The target was an exonuclease domain-containing protein from an unclassified Candidatus Epulonipiscium, and the chain studied may represent only one domain of it. The site lay across helices and neighbouring loops, where exposed leucines and a tryptophan sat among positively charged side chains. The starting design was a helical minibinder of 65 residues.

Target sequence: MDKYVVLDIESTGTKPTESEIIEIGALYIQDNQIVKKFNTFVKPTQSIPSYVTNITGIQDEWVKFAPDISKVLPKFISFCEDAVLVGHNITLFDYRILKANAIKLNLDFNFKIIDTLLIARSGLKHLESRKLGDLCTFYNINLTNAHRAYSDALATYYLLLNLHKDFGEDNPDLFIPKQVNWKIPKPK

Starting design: MKEKYVEMLENALDVYELEKAMKQVLKQMGVSEEKAKRVMDKLDIQDQIEGNDSEELLDKYIEAL

Here is the predicted structure of the unmutated complex.
Amino acid sequence: MDKYVVLDIESTGTKPTESEIIEIGALYIQDNQIVKKFNTFVKPTQSIPSYVTNITGIQDEWVKFAPDISKVLPKFISFCEDAVLVGHNITLFDYRILKANAIKLNLDFNFKIIDTLLIARSGLKHLESRKLGDLCTFYNINLTNAHRAYSDALATYYLLLNLHKDFGEDNPDLFIPKQVNWKIPKPK
Amino acid sequence: MKEKYVEMLENALDVYELEKAMKQVLKQMGVSEEKAKRVMDKLDIQDQIEGNDSEELLDKYIEAL
Repeated sequence: MDKYVVLDIESTGTKPTESEIIEIGALYIQDNQIVKKFNTFVKPTQSIPSYVTNITGIQDEWVKFAPDISKVLPKFISFCEDAVLVGHNITLFDYRILKANAIKLNLDFNFKIIDTLLIARSGLKHLESRKLGDLCTFYNINLTNAHRAYSDALATYYLLLNLHKDFGEDNPDLFIPKQVNWKIPKPK
Repeated sequence: MKEKYVEMLENALDVYELEKAMKQVLKQMGVSEEKAKRVMDKLDIQDQIEGNDSEELLDKYIEAL
């Protein structure tokens, strides 16, 4: 029986060594059921750039009293247990930022992943866009709070179910968990 | 020069940016547009990122030229 964690993060940027996580949303899936949830803000060391607030809606005052990454990340790693991590573009985005922050905190972070963007790129080649929002439209998934971590994680879970329904029997290799070896860029 | 190319690949934010970055690297190396297209078609970059770091990925594309 597969155990997996569908996740999404919001961060102050996109570069793993410079970005600070400001929100983590995740669903622990076991036996095709959501069995526990992780949904928290994270206090950054600096103000959230206005560009990020414009996209996510996350305000400085929402994160001002949140726990910092040194408190949140160990709890999130414990939440994940030995599960496979699932996310949309997790390979080049979420995993790298989580790993970079884990390294800074001297925490072990080593998980196999399933990336719904890569599955969609393989199975839905005819679509013009495979961004999460556009795939949600394609599959009639209601995405109520786009760019909020838990909402995007929940949408990614439903996207995974639709992708598996469409491609799981004929293309099971798309759903085999993969090792991530993609290096974290060195700090400037 | 190899370090610059590796950095270009590492800066990609998704698989589509990574594909563009590899095309740009091959162009900067002096690979013809026709030969670069042939290699990119032969090696789907999505299939090559599993189990490889950025330097190993670059080496695979150079070897396939």

In the starting model, the binder's second and fourth helices met the target's L118 and R121. The end of its first helix and the following loop reached the target's T14, N89 and R96, while its fourth and fifth helices and their connecting loop lay along the target segment from K178 to K183. All structures and binding outcomes described here were computed, and none has been tested by experiment. Each round applied edits to the binder that was best at the time, called the parent.

In round 1, the effect of L13->M on predicted binding was neutral. In the loop after the binder's first helix, methionine packed against the target's T14 and made a backbone hydrogen bond to its N89, just as leucine had. The binder's A12 gained a backbone hydrogen bond to the target's R96, without evident benefit. The two flexible, nonpolar side chains appeared interchangeable here, and the parent was retained.

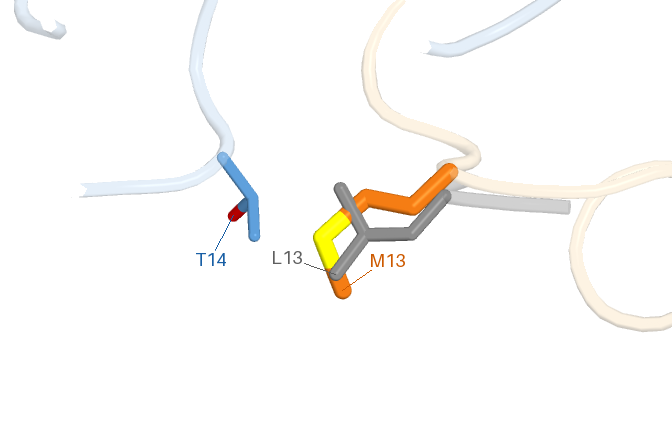
L13->M beside the target's T14, with the old side chain in gray, the new one in orange and target residues in blue, as in all the close-ups. Each close-up shows one of several predicted models, with close polar atoms joined by dashes; some don't hold up in repeat predictions, and the text doesn't count them.

In the round 2 variant, carrying D14->G, Q46->V and D53->R, predicted recognition of the target was far poorer than in the parent. No reliable bound arrangement emerged. The parent's Q46, in the fourth helix, had packed against the target's L118 and R121 and hydrogen-bonded to R121, S122 and the L118 backbone, bonds that a valine side chain cannot make. Of the binder's loop residues, D53 had formed a salt bridge with the target's K183, which arginine might repel, while D14 had only grazed the site. The loss could not be assigned to any one edit.

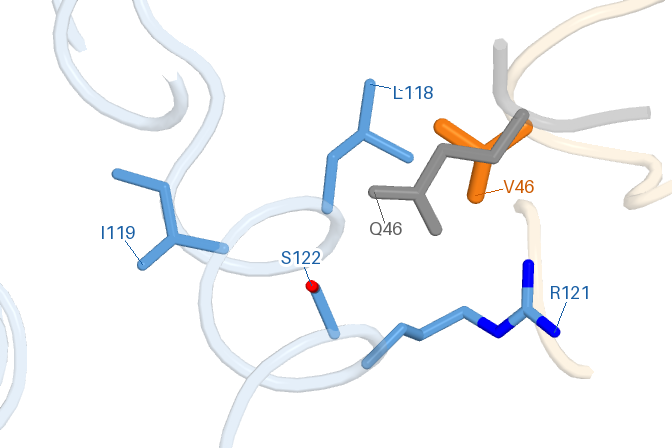
Q46->V with the target's L118, I119, R121 and S122.

The round 3 variant, with A12->G, D14->P and V15->L, was predicted to be a far worse binder than the parent. The model could not place it with confidence. The binder's loop residues A12 and D14 had made only glancing contact, but V15, in the second helix, had rested against the target's L118 and R121. Glycine and proline may have disturbed the loop's shape, or the larger leucine may have fitted poorly.

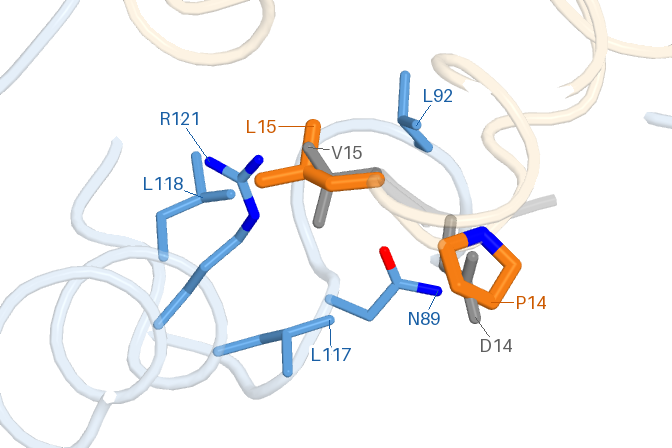
V15->L and D14->P, laid onto the parent's pose, with the target's N89, L92, L117, L118 and R121.

Carrying L18->F, Q46->I and G51->T, the round 4 binder was expected to attach far less firmly. Its position on the target was uncertain. The parent's L18, in the second helix, had packed against the target's L92 and W182, and G51, in the fourth, had made a backbone hydrogen bond to the target's N181. Both positions received bulkier side chains, while isoleucine removed the polar group at binder position 46. Any of these changes could have contributed.

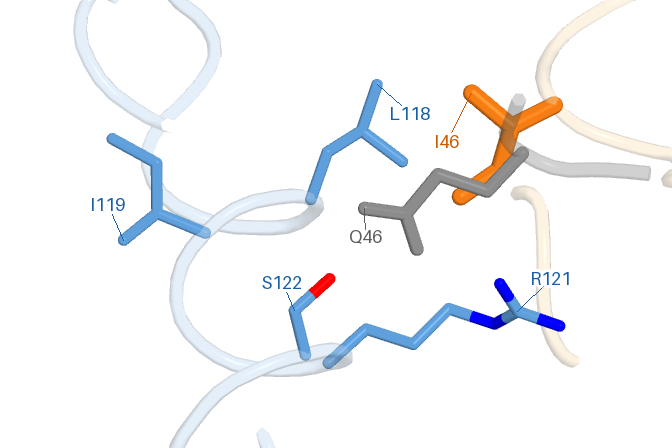
Q46->I with the target's L118, I119, R121 and S122.

Round 5 evaluated V15->N alone, and the result was a far looser binder than the parent in the prediction. No dependable complex was obtained. Valine had offered a compact nonpolar surface to the target's L118 and R121. An amide in that position would probably be shielded from water without adequate hydrogen-bond partners, which suggested that this contact relied on hydrophobic packing.

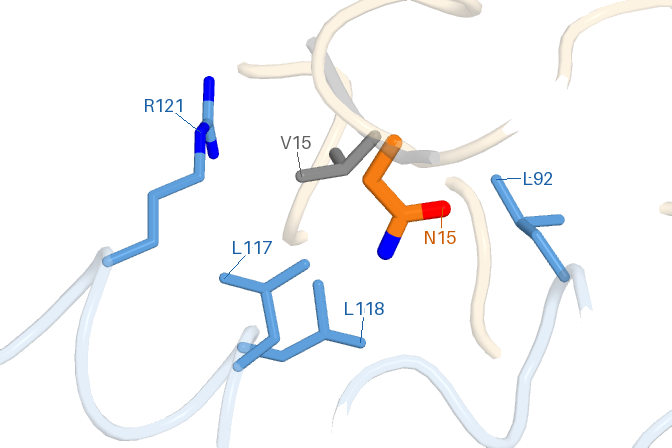
V15->N, laid onto the parent's pose, with the target's L92, L117, L118 and R121.

In round 6, the combined effect of A12->R, L18->F and E19->N on computed binding was strongly negative. The variant had no well-defined binding position. The parent's E19, in the second helix, had formed a salt bridge with the target's R121, which neutral asparagine cannot reproduce. Arginine also brought positive charge to a position near the target's R96, and phenylalanine again enlarged the side chain facing its L92 and W182. These possible costs were not separable.

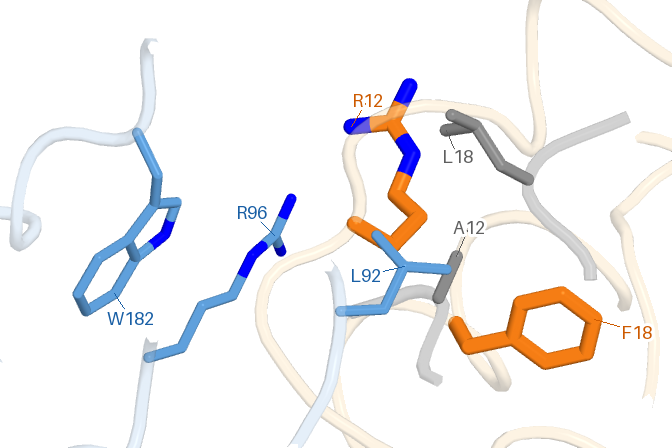
A12->R and L18->F with the target's L92, R96 and W182.

In the Q46->R variant of round 7, modelled recognition of the target was far poorer than in the parent. Although no trustworthy complex was available to inspect, this edit isolated binder position 46. Glutamine can both donate and accept hydrogen bonds, whereas arginine is longer, only donates them and would carry a like charge toward the target's R121. Together with the valine and isoleucine variants, this suggested a need for a neutral polar group of suitable reach.

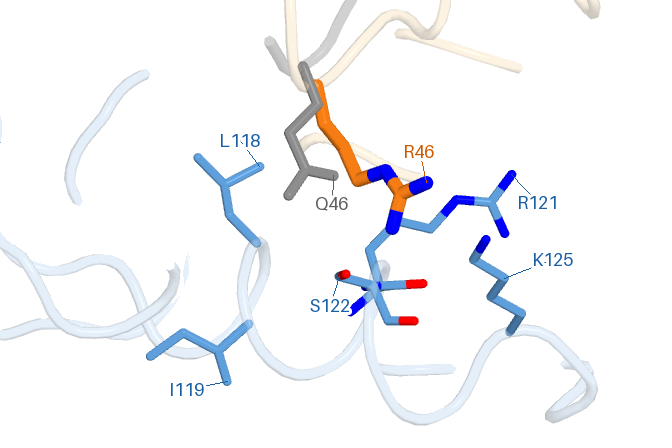
Q46->R with the target's L118, I119, R121, S122 and K125.

The round 8 variant, with L13->I, I45->L and N52->R, was predicted to be about as good a binder as the parent. Isoleucine preserved the contacts of binder position 13 with the target's T14 and N89. Position 45, in the fourth helix, lost its faint contact with the target's R121, and position 52, in the following loop, still only brushed its N181. Elsewhere the binder's E10 gained a hydrogen bond to the target's W182 and its Y16 packed against L117, but its L18 and S54 left W182 and its E50 lost a salt bridge to K178. These changes apparently balanced, and the parent was kept.

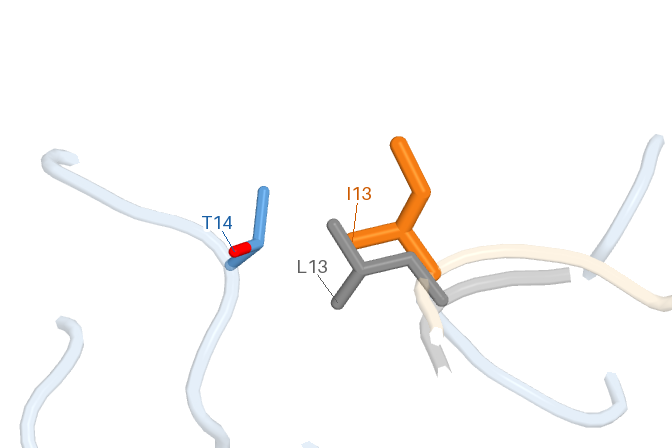
L13->I beside the target's T14.

Carrying Y16->E, the round 9 binder was expected to attach less firmly. The parent's tyrosine, in the second helix, had packed against the target's R121 and hydrogen-bonded to its R130. Glutamate might seem well suited to these arginines, yet the variant could not be positioned reliably. Negative charge alone evidently did not replace what the tyrosine supplied.

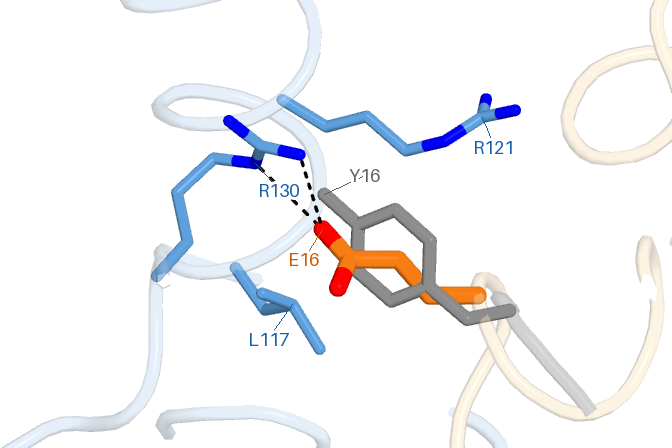
Y16->E with the target's L117, R121 and R130.

Round 10 evaluated D14->H, Q46->F and G51->S, and the resulting binder was computed to be far looser than the parent. No convincing bound arrangement was found. Phenylalanine replaced the hydrogen-bonding amide at binder position 46 with a bulky ring, consistent with the earlier losses there. The simultaneous edits, near the target's N89 and N181, prevented a firm attribution.

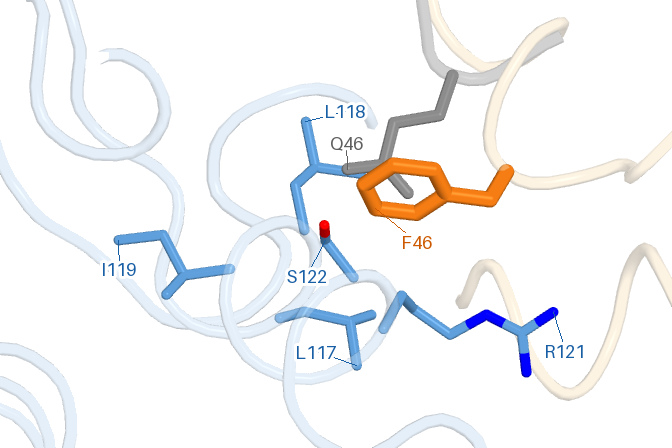
Q46->F with the target's L117, L118, I119, R121 and S122.

In round 11, the effect of L13->Y, G51->A and L57->R on predicted binding was strongly negative. The model again left the binder's placement unresolved. Tyrosine was bulkier than the residues tolerated against the target's T14, and alanine added a methyl group near its N181. In the binder's fifth helix, arginine replaced a leucine that had packed on the target's W182. The responsible edit remained unknown.

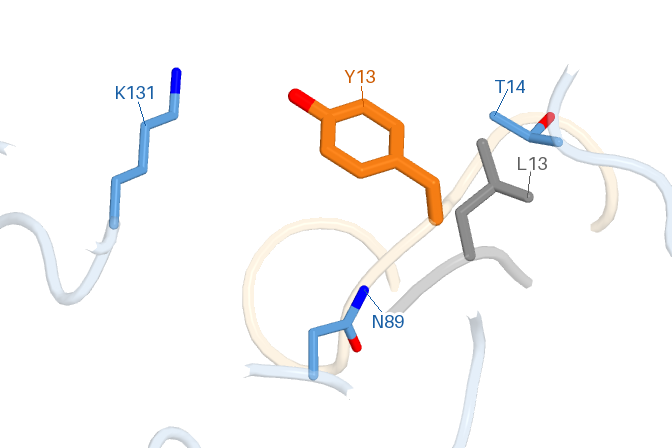
L13->Y with the target's T14, N89 and K131.

In the L57->M variant of round 12, predicted recognition of the target was about equal to that of the parent. Methionine made no persistent target contact. The binder's L18 also lost its packing on the target's L92 and W182, and its E50 lost the salt bridge to K178. In exchange, the binder's I49 packed against the target's T91 and L118, and its Y16 against R130. The contact at position 57 thus seemed replaceable, but the edit was not carried forward.

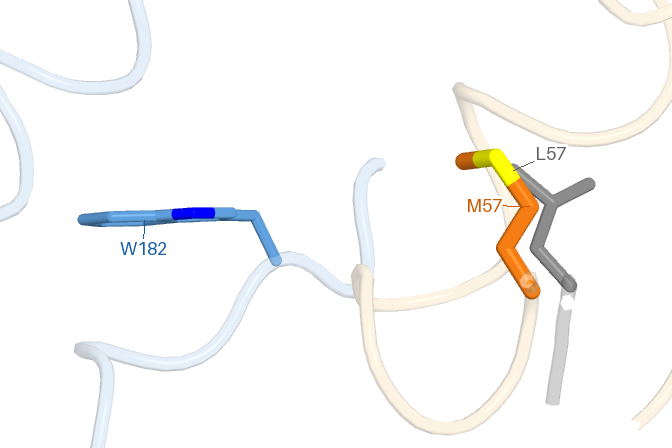
L57->M beside the target's W182.

The round 13 variant, with E19->L, D44->N and L57->V, was predicted to be a far worse binder than the parent. It yielded no credible complex. The binder's E19 and its loop residue D44 had each formed a salt bridge with the target's R121, and both were now uncharged. This was a plausible cause, although the shorter side chain at position 57, facing the target's W182, could also have mattered.

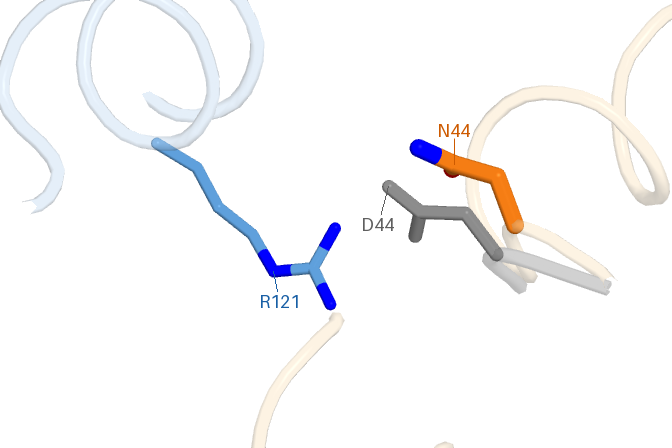
D44->N, laid onto the parent's pose, with the target's R121.

Carrying Y16->D, the round 14 binder was expected to attach more firmly. Aspartate kept the packing against the target's R121 and formed salt bridges with both R121 and R130. The binder shifted, so that its D14 packed against the target's N89 and L117 and formed a salt bridge with K131, while its L18 left W182 and its D53 left K183. Since glutamate had lowered predicted binding, the benefit probably depended on the shorter side chain placing its charge suitably between the arginines. This variant became the parent.

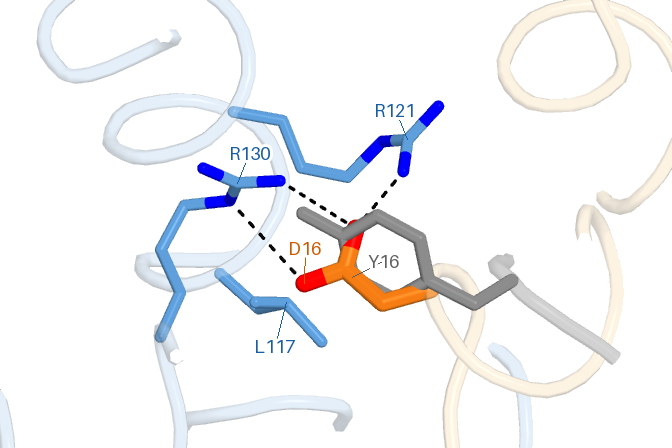
Y16->D with the target's L117, R121 and R130.

Round 15 evaluated E7->D, E50->L and G51->N, and the resulting binder was predicted to be far tighter than the new parent. In the binder's fourth helix, L50 gave up the salt bridge to the target's K178 but kept the packing against it and the backbone hydrogen bonds with N181 and W182. G51 had made only marginal contact in this parent, whereas N51 packed against the target's N181 and hydrogen-bonded to it, including to its backbone. Position 7, in the first helix, had no lasting target contact before or after. The new amide offered the most visible explanation, though no variant isolated it. Threonine, serine and alanine at position 51 had appeared only alongside other edits on the earlier parent, so they gave no direct comparison. All three edits were kept.

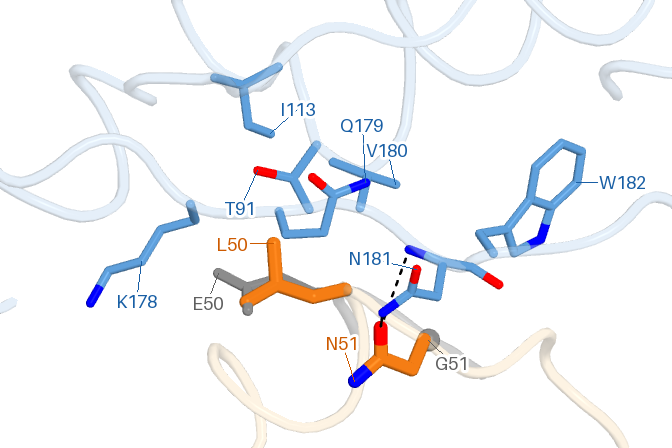
E50->L and G51->N with the target's K178, Q179, V180, N181 and W182, together with T91 and I113.

The round 15 variant was the best design overall, differing from the start by E7->D, Y16->D, E50->L and G51->N. Its interface was modelled with confidence, and its predicted binding was far better than that of the starting design.

Final design: MKEKYVDMLENALDVDELEKAMKQVLKQMGVSEEKAKRVMDKLDIQDQILNNDSEELLDKYIEAL

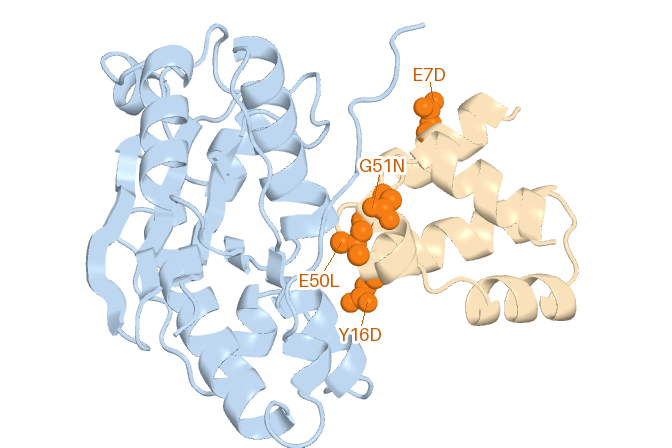
The whole final complex, with the target in pale blue, the binder in pale orange and the side chains that differ from the start as orange spheres.

The predictions favored a binder that surrounded the target's R121 with complementary chemistry: aspartate at position 16, also reaching the target's R130, glutamate at 19, and neutral glutamine at 46. They also favored nonpolar packing, with the binder's V15 against the target's L117 and L118, its L18 against L92, and its I49 against T91 and L92. Along the target segment from K178 to W182, the preferred design combined leucine at position 50, whose backbone paired with the target's, and a hydrogen-bonding asparagine at 51. Binder position 13, bonded through its backbone to the target's N89, tolerated leucine, methionine or isoleucine.

The clearest edits to avoid were asparagine at binder position 15, arginine at 46 and, less severely, glutamate at 16. Nonpolar residues at 46, phenylalanine at 18 and removal of the acidic groups facing the target's R121 were also disfavored, although only in combination with other edits.